# Nanobody substitutions against a Camelineae zinc-binding domain protein

The target is a reverse transcriptase zinc-binding domain-containing protein from Camelineae, possibly a single domain of it: MMKWIGGATGTCVLCDNNIETRDHLFFSCPFVSEIWAVIAKGIFKDKYSTDWSQLLDHVSNANQTQLESYLSRSAFQATVYTIWGERNGRRHGEEPHSTTLLTTWIDKHIRNKISTIRRMGDRRYDEAYQAWLISRT

The starting binder is a nanobody (VHH): EVQLVESGGGQVETGGSLRLSCQASGSTVELIREAWFRQRPGKEREFVATIFLIGGFTTYGSSVKGRFTISRDNAKSTVYLQMNSLKPEDTAVYYCYAGDFGWESWGQGTQVTVSS

The predicted pose of the binder on its target:
Amino acid sequence: MMKWIGGATGTCVLCDNNIETRDHLFFSCPFVSEIWAVIAKGIFKDKYSTDWSQLLDHVSNANQTQLESYLSRSAFQATVYTIWGERNGRRHGEEPHSTTLLTTWIDKHIRNKISTIRRMGDRRYDEAYQAWLISRT
Amino acid sequence: EVQLVESGGGQVETGGSLRLSCQASGSTVELIREAWFRQRPGKEREFVATIFLIGGFTTYGSSVKGRFTISRDNAKSTVYLQMNSLKPEDTAVYYCYAGDFGWESWGQGTQVTVSS
């Protein structure tokens, strides 16, 4: 369940240059959009966007194949959770993490998530893993 | 609502160890961030350690890095803080924290006292 709260100071702690709103934080913020582009362009392709509503509509849409839906939802969820965690950490005095490190965390998480599919069937693992690798550049 | 209960605090001599536990109850599946904070006498509450849902990555405050370890047991909905090589400066009330979209929850705190 996602609840927008607007920052107490109003200023986004990730870029320090804009007002924090849901639409800024996901995904137009310059800090966030750098991460999102690396993670998502190869997955979303012509549906790639920094617009929250467009992205939410796409990941919720039944017109995707099972593989496409798995990868797009995984990328979307992992990125949203990572950004929210970094934002909360900064607001509570934690040291900031770089876009590169956070991108690495998301990539590693998704690779690990795909490996749990191996127990359900090797073919599904191979397809998801190859698609993820191809999407990384 | 998520409720957090700390345990494991107490009194220990300099150089000793303690393990704090934080048990979460309620809707606890896939909390984005769980952490420990502390408030030393006369000081503001400060960050100690965090564990993230994504990747299980951990981060530490500079004053505890190398001495404290945060970990999670998902089956027990419990987060731990292993505190080694304790110093008098570690004397504080330690608070468990959980954050998710639109809400955060704090435990009531558990006292750790490190004697000379």

The site is largely helical. The binder's CDR1 and CDR3 meet target Y81 and W84, while CDR2 reaches target W105, K108 and H109. Target H92 and the nearby loop residue E94 supply polar contacts. Numbering runs sequentially along each chain rather than by an antibody scheme, and all substitutions are in the binder.

However plausible they seem, the structures and binding effects described here are computed, not measured.

## The aromatic contacts and target H92

The first variant is F52L/Y97N. In CDR2, F52 lies against target G85, H97 and W105, and in CDR3, Y97 rests on target H92. The pair is predicted to diminish binding sharply relative to the start. No reliable pose emerges, perhaps because smaller side chains leave both surfaces poorly covered.

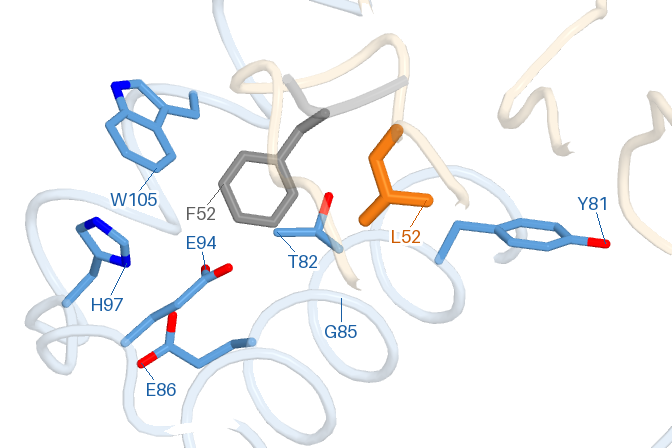
F52L near target G85, H97 and W105, with the old side chain gray, the new one orange and target residues blue. The close-ups each come from a single predicted structure, whose polar contacts are dashed; the text counts only contacts that most of the models share.

F57Y/F101W/E104T alters F57, which contacts target W105 and K108; F101, which contacts target M2, V80, Y81 and W84; and E104, which hydrogen-bonds to target H92. This variant is far less likely to bind, by the model, and its placement is uncertain. Tryptophan may crowd position 101, and threonine may not reach the histidine.

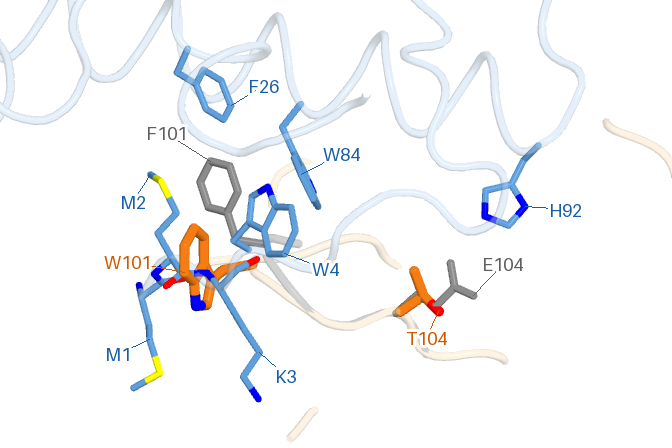
F101W/E104T with target M2, W84 and H92.

I32L/E104Q changes the CDR1 isoleucine that sits against target Y81 and W84, along with the partner of target H92. Conservative as both substitutions are, together they are expected to hurt badly. The model finds no dependable arrangement, so either the isoleucine's branching or the glutamate's charge could matter.

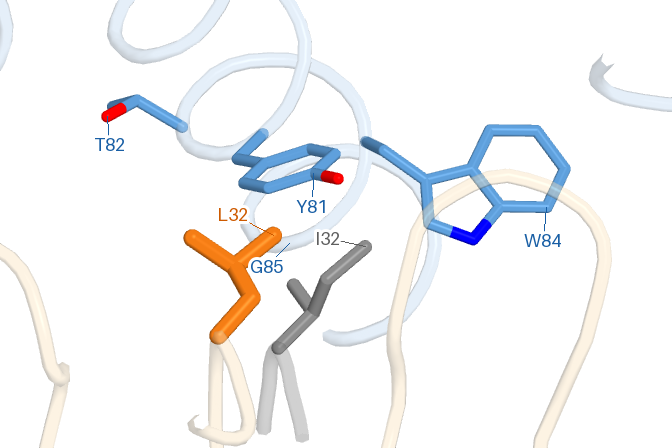
I32L beside target Y81 and W84.

In G55T/E104L, a CDR2 glycine that grazes target H109 becomes threonine, and the glutamate bonded to target H92 becomes leucine. A steep drop in binding is predicted, with no settled pose. Leucine cannot form that hydrogen bond, and a branched residue may fit poorly at 55.

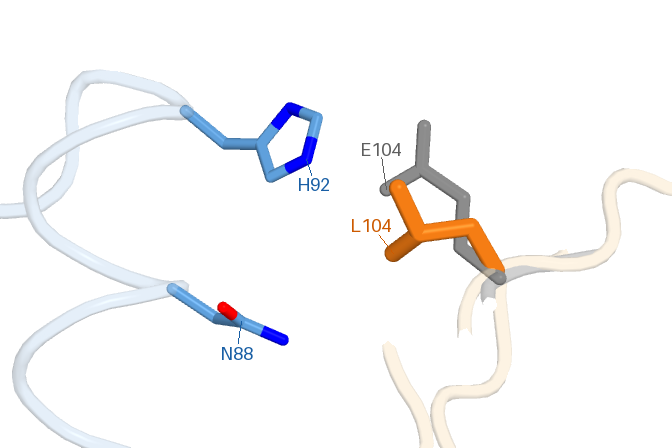
E104L near target N88 and H92.

R33H/Y97L replaces an arginine that touches target G89 and forms a salt bridge with target E94, plus the tyrosine on target H92. By the model, binding becomes much less likely, and the complex is poorly defined. Histidine is shorter than arginine and mostly neutral, so it would probably lose the salt bridge.

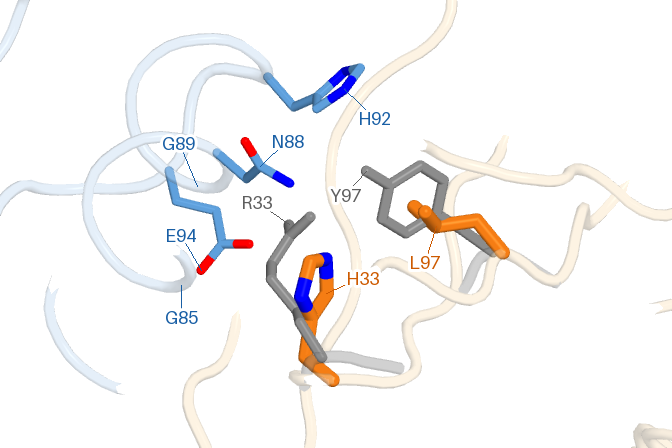
R33H/Y97L with target G89, H92 and E94.

## The W105 and W84 patches

T28I/F57P/F101L combines a CDR1 position that has no lasting target contact with the phenylalanines on the target's W105 and W84 patches. The combination is expected to hurt severely. With no trustworthy pose, the cause cannot be traced to any one substitution.

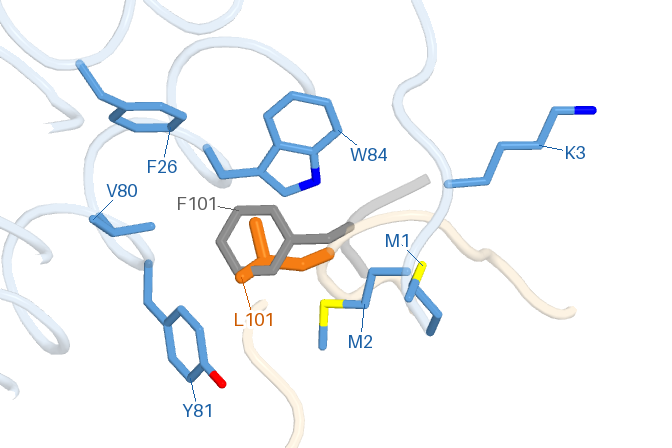
F101L among target M2, V80, Y81 and W84.

G55I/F57A/F101L changes the same phenylalanines and the glycine beside target H109. It is predicted to diminish binding greatly, again without a clear docking position. Isoleucine, like threonine, branches close to the backbone and may be awkward at 55.

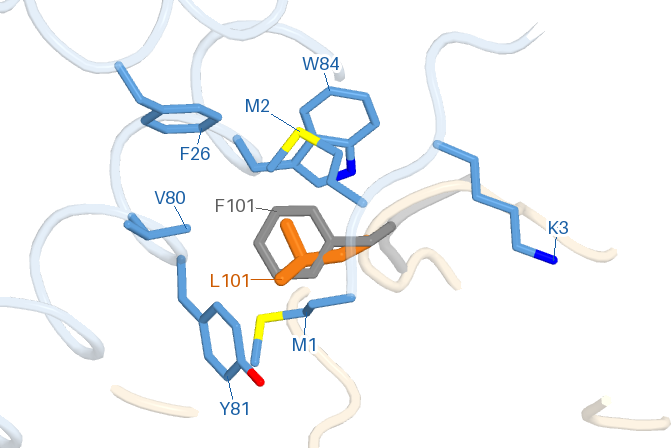
F101L with target M2, Y81 and W84.

F52S/F57R/Y97L removes both rings that meet target W105 and the ring on target H92. The variant is much less likely to bind, by the model, which cannot place it reliably. Lost aromatic packing is a plausible cause, and arginine would also bring positive charge near target K108.

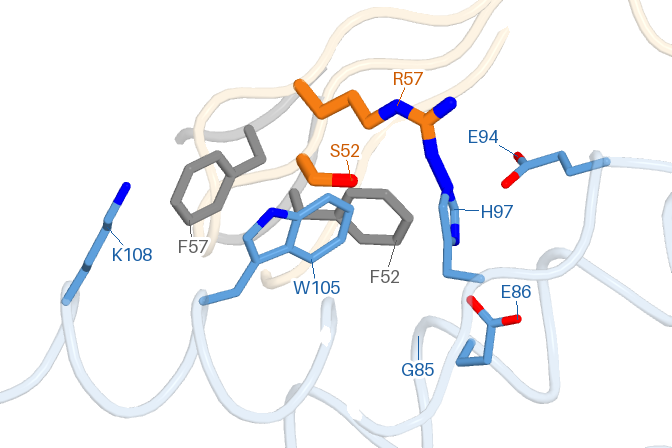
F52S/F57R near target G85, W105 and K108.

D100Q/F101L changes neighbors in CDR3: D100 hydrogen-bonds to target W84 through the backbone, and F101 covers the nonpolar patch around it. The pair is predicted to boost binding and becomes the best design so far. Q100 keeps the backbone bond, and L101 contacts target V80 and W84. Elsewhere, binder L53 leaves target Y81, and binder T59 loses its hydrogen bond to target E94. The contacts do not explain the gain, but the earlier variants containing L101 probably suffered from their other substitutions or from the combination.

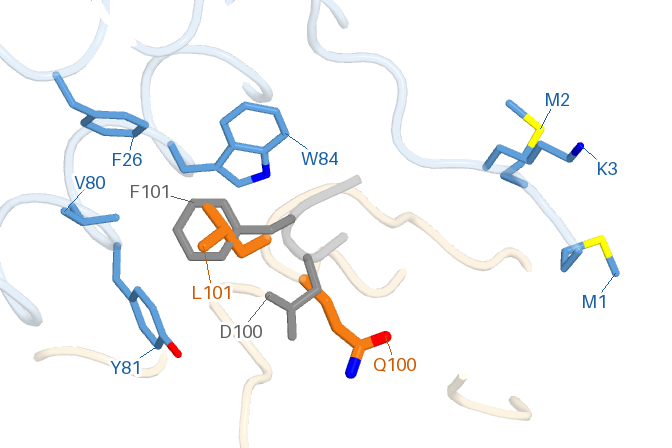
D100Q/F101L with target V80, Y81 and W84.

## Around target E94 and N88

Made on this new background, T50K/I54Y replaces a threonine hydrogen-bonded to target E94 and an isoleucine against target A78, Y81 and H109. It is expected to hurt greatly and yields no credible pose. Lysine's charge would suit the glutamate, but either larger side chain may lack room.

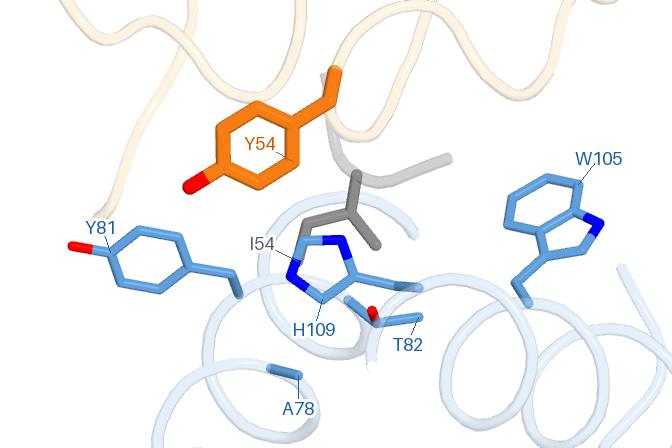
I54Y among target A78, Y81 and H109.

R33K/G99L changes the arginine that now touches target G85 while pairing with target E94, and a CDR3 glycine with no persistent contact. The variant is more likely to bind, by the model, and both substitutions are carried forward. K33 retains the salt bridge and hydrogen-bonds to the backbone of target G85, while L99 packs against target W84 and N88. Binder Y97 gains a hydrogen bond to target N88, although Q100 loses its backbone bond. Leucine plausibly fills space that glycine left empty.

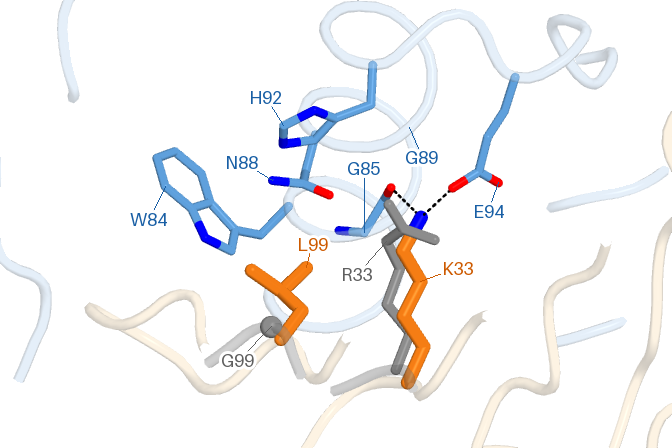
R33K/G99L with target W84, G85, N88 and E94.

## CDR2 and the flanks of the site

F57P/W103T removes the ring against target W105 and K108 and a CDR3 tryptophan with no regular target contact. Predicted binding is essentially unchanged, and the variant is not retained. P57 still meets target W105, binder I54 picks up target Y81, and the bond from binder Y97 to target N88 disappears. A ring of phenylalanine's size thus seems dispensable at 57 in this background.

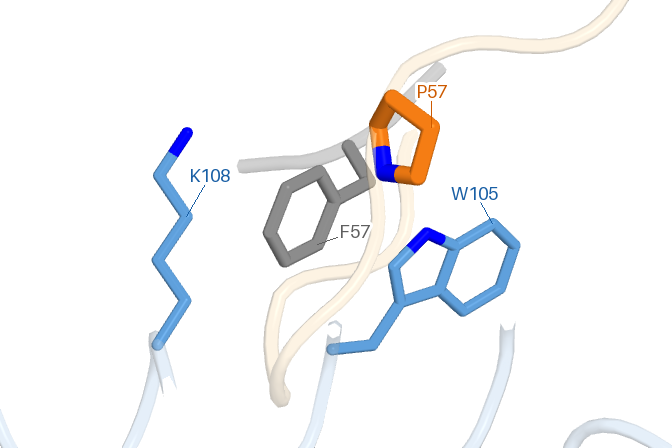
F57P beside target W105 and K108.

F52L/F57Y alters F52, now against target G85 and W105, and F57, against target W105 and K108. This pair is expected to hurt. Both new residues contact only target W105, and the hydrogen bonds from binder T50 to target E94 and from binder Y97 to target N88 are lost. Leucine may be too small to span the patch, though the tyrosine could also contribute.

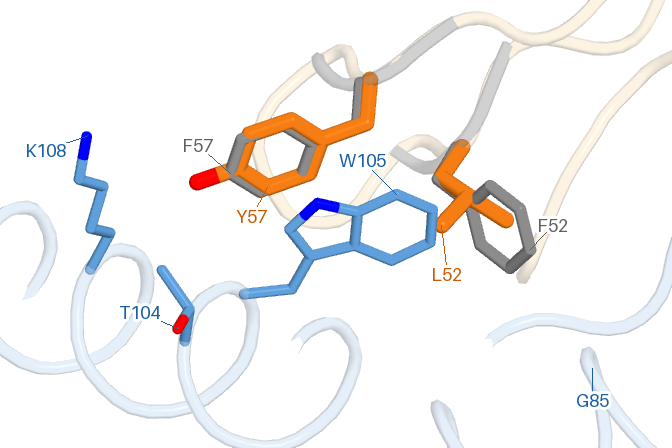
F52L/F57Y near target G85, W105 and K108.

L31I/K33R/W103S changes a leucine that brushes target Y81, the lysine bonded to target G85 and E94, and the noncontacting tryptophan. The variant is about as likely to bind, by the model, as the best design so far, which stays in place. I31 and S103 make no stable contact, and binder T50 loses its hydrogen bond. R33 keeps the salt bridge and hydrogen-bonds to target N88, suggesting that either long, positive side chain serves.

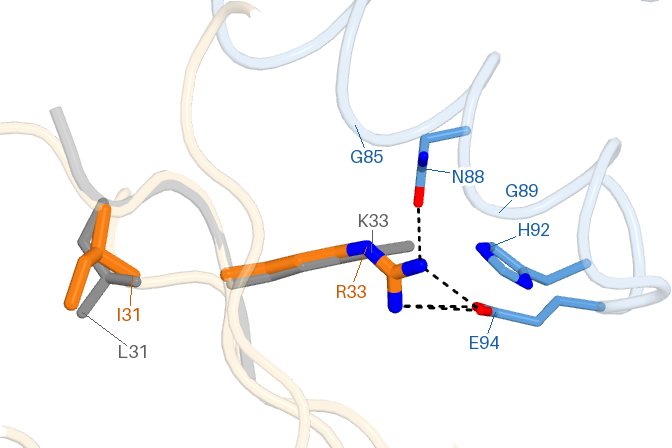
L31I/K33R, shown with target G85, N88 and E94.

## The helical face from Y81 to H109

E30F/L99Y puts aromatic rings in place of E30, which rests on target Y81, and L99, which rests on target W84 and N88. The substitutions are predicted to diminish binding. F30 hardly reaches the target tyrosine, whereas Y99 keeps leucine's partners. Binder K33 gains a hydrogen bond to target N88, and binder I54 meets target Y81, so the contacts give no clear explanation.

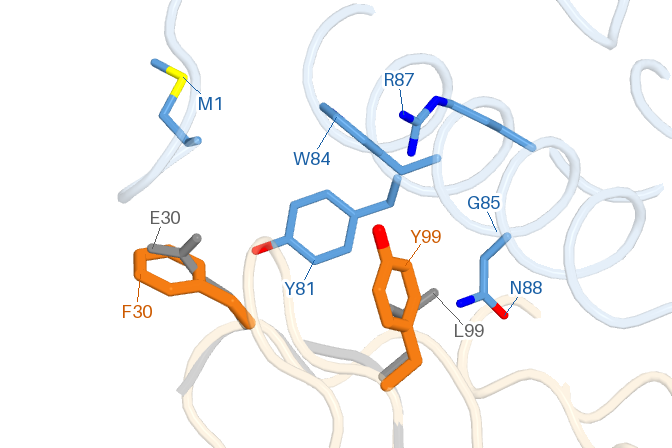
E30F/L99Y with target Y81, W84 and N88.

T59K/L99W/G102D changes a threonine against target H97 and W105, the leucine on target W84 and N88, and a glycine at the edge of target K3 and W84. The variant is expected to hurt substantially, and no convincing pose is found. Every replacement is larger and two add charge, so crowding or buried charge may be responsible.

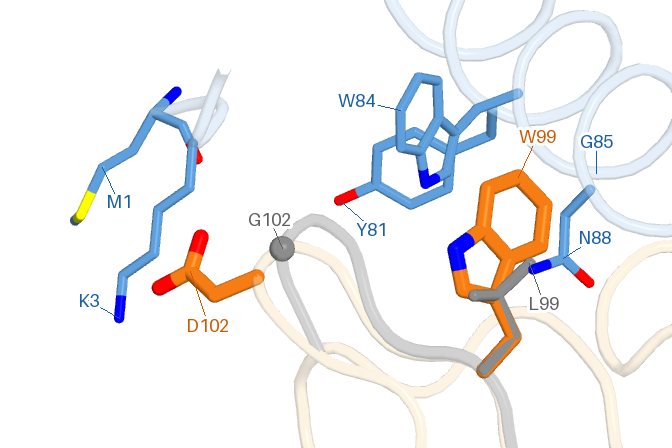
L99W/G102D near target K3, W84 and N88.

F57Y/Q100D/L101I alters F57 on target W105 and K108, Q100 at the fringe of target W84, and L101, now against target M2, Y81 and W84. Binding is less likely, by the model. Y57 loses target K108, I101 loses target Y81, and D100 remains peripheral, while binder Y97 no longer bonds to target N88. Thinner packing on both patches may account for the decline.

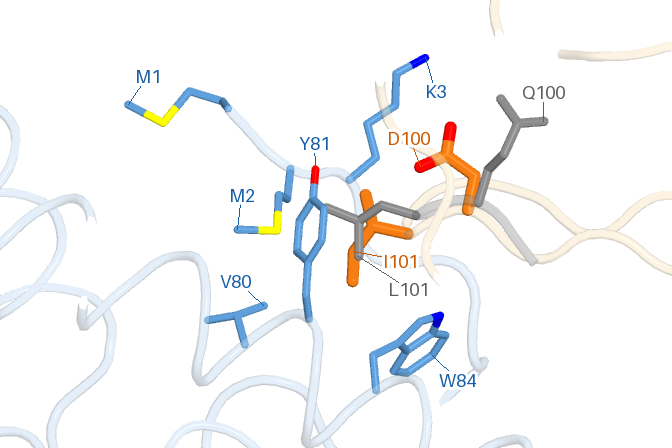
Q100D/L101I with target M2, Y81 and W84.

F52W/L53M/G55A changes three CDR2 residues: F52 on target G85 and W105, L53 with no sustained contact, and G55 just within reach of target H109. The set is predicted to boost binding and is kept. W52 adds target T82 and E86 to its partners, A55 packs against target H109, and M53 makes no lasting contact. Binder K33 also settles against target G85, while the bond from binder Y97 to target N88 is lost. The broad indole and small methyl group probably fill the interface better, though neither is tested alone.

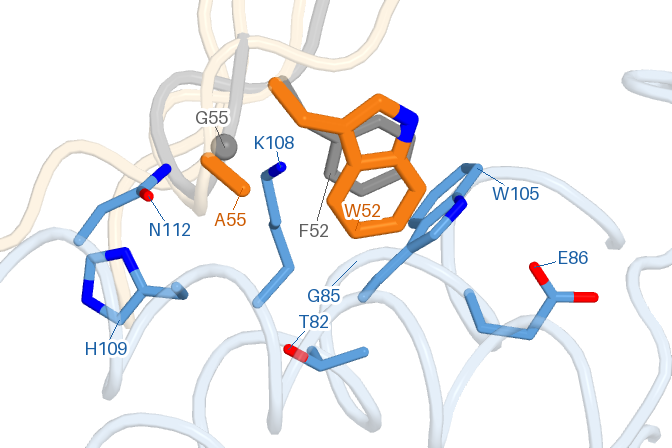
F52W/G55A with target T82, G85, E86, W105 and H109.

## The assembled interface

The best design overall carries R33K/F52W/L53M/G55A/G99L/D100Q/F101L. It has a confidently modelled interface and is far more likely to bind, by the model, than the start.

Its sequence is: EVQLVESGGGQVETGGSLRLSCQASGSTVELIKEAWFRQRPGKEREFVATIWMIAGFTTYGSSVKGRFTISRDNAKSTVYLQMNSLKPEDTAVYYCYALQLGWESWGQGTQVTVSS

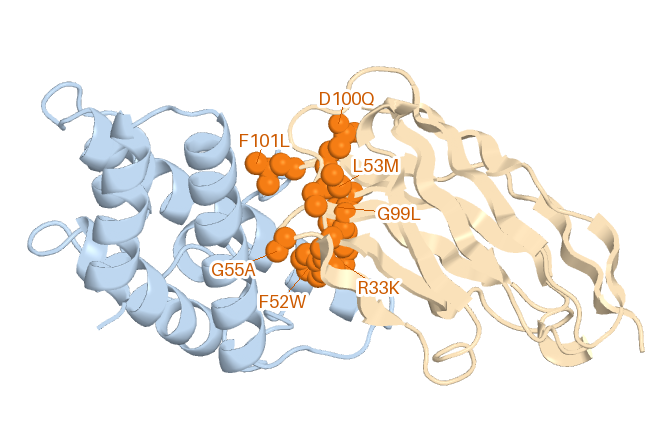
The final complex, with the target pale blue, the binder pale orange and side chains that differ from the start as orange spheres.

Because every variant combines substitutions, preferences at single positions remain inferences. On the target's Y81/W84 patch, the predictions favor medium-sized aliphatic side chains: binder I32, L99 and L101. Across target G85 and W105, they favor a large aromatic residue at binder position 52, with a small alanine at 55 and the original I54 against target H109. Position 57 accommodates phenylalanine or proline.

At the polar end, the predictions favor lysine or arginine at binder position 33 and threonine at 50 for target E94, with binder Y97 and E104 retained against target H92. The changes to avoid, judging by the variants containing them, are smaller residues at 52, branched residues at 55, tyrosine at 57, aromatic rings at 99, lysine at 50 or 59, and replacement of Y97 or E104.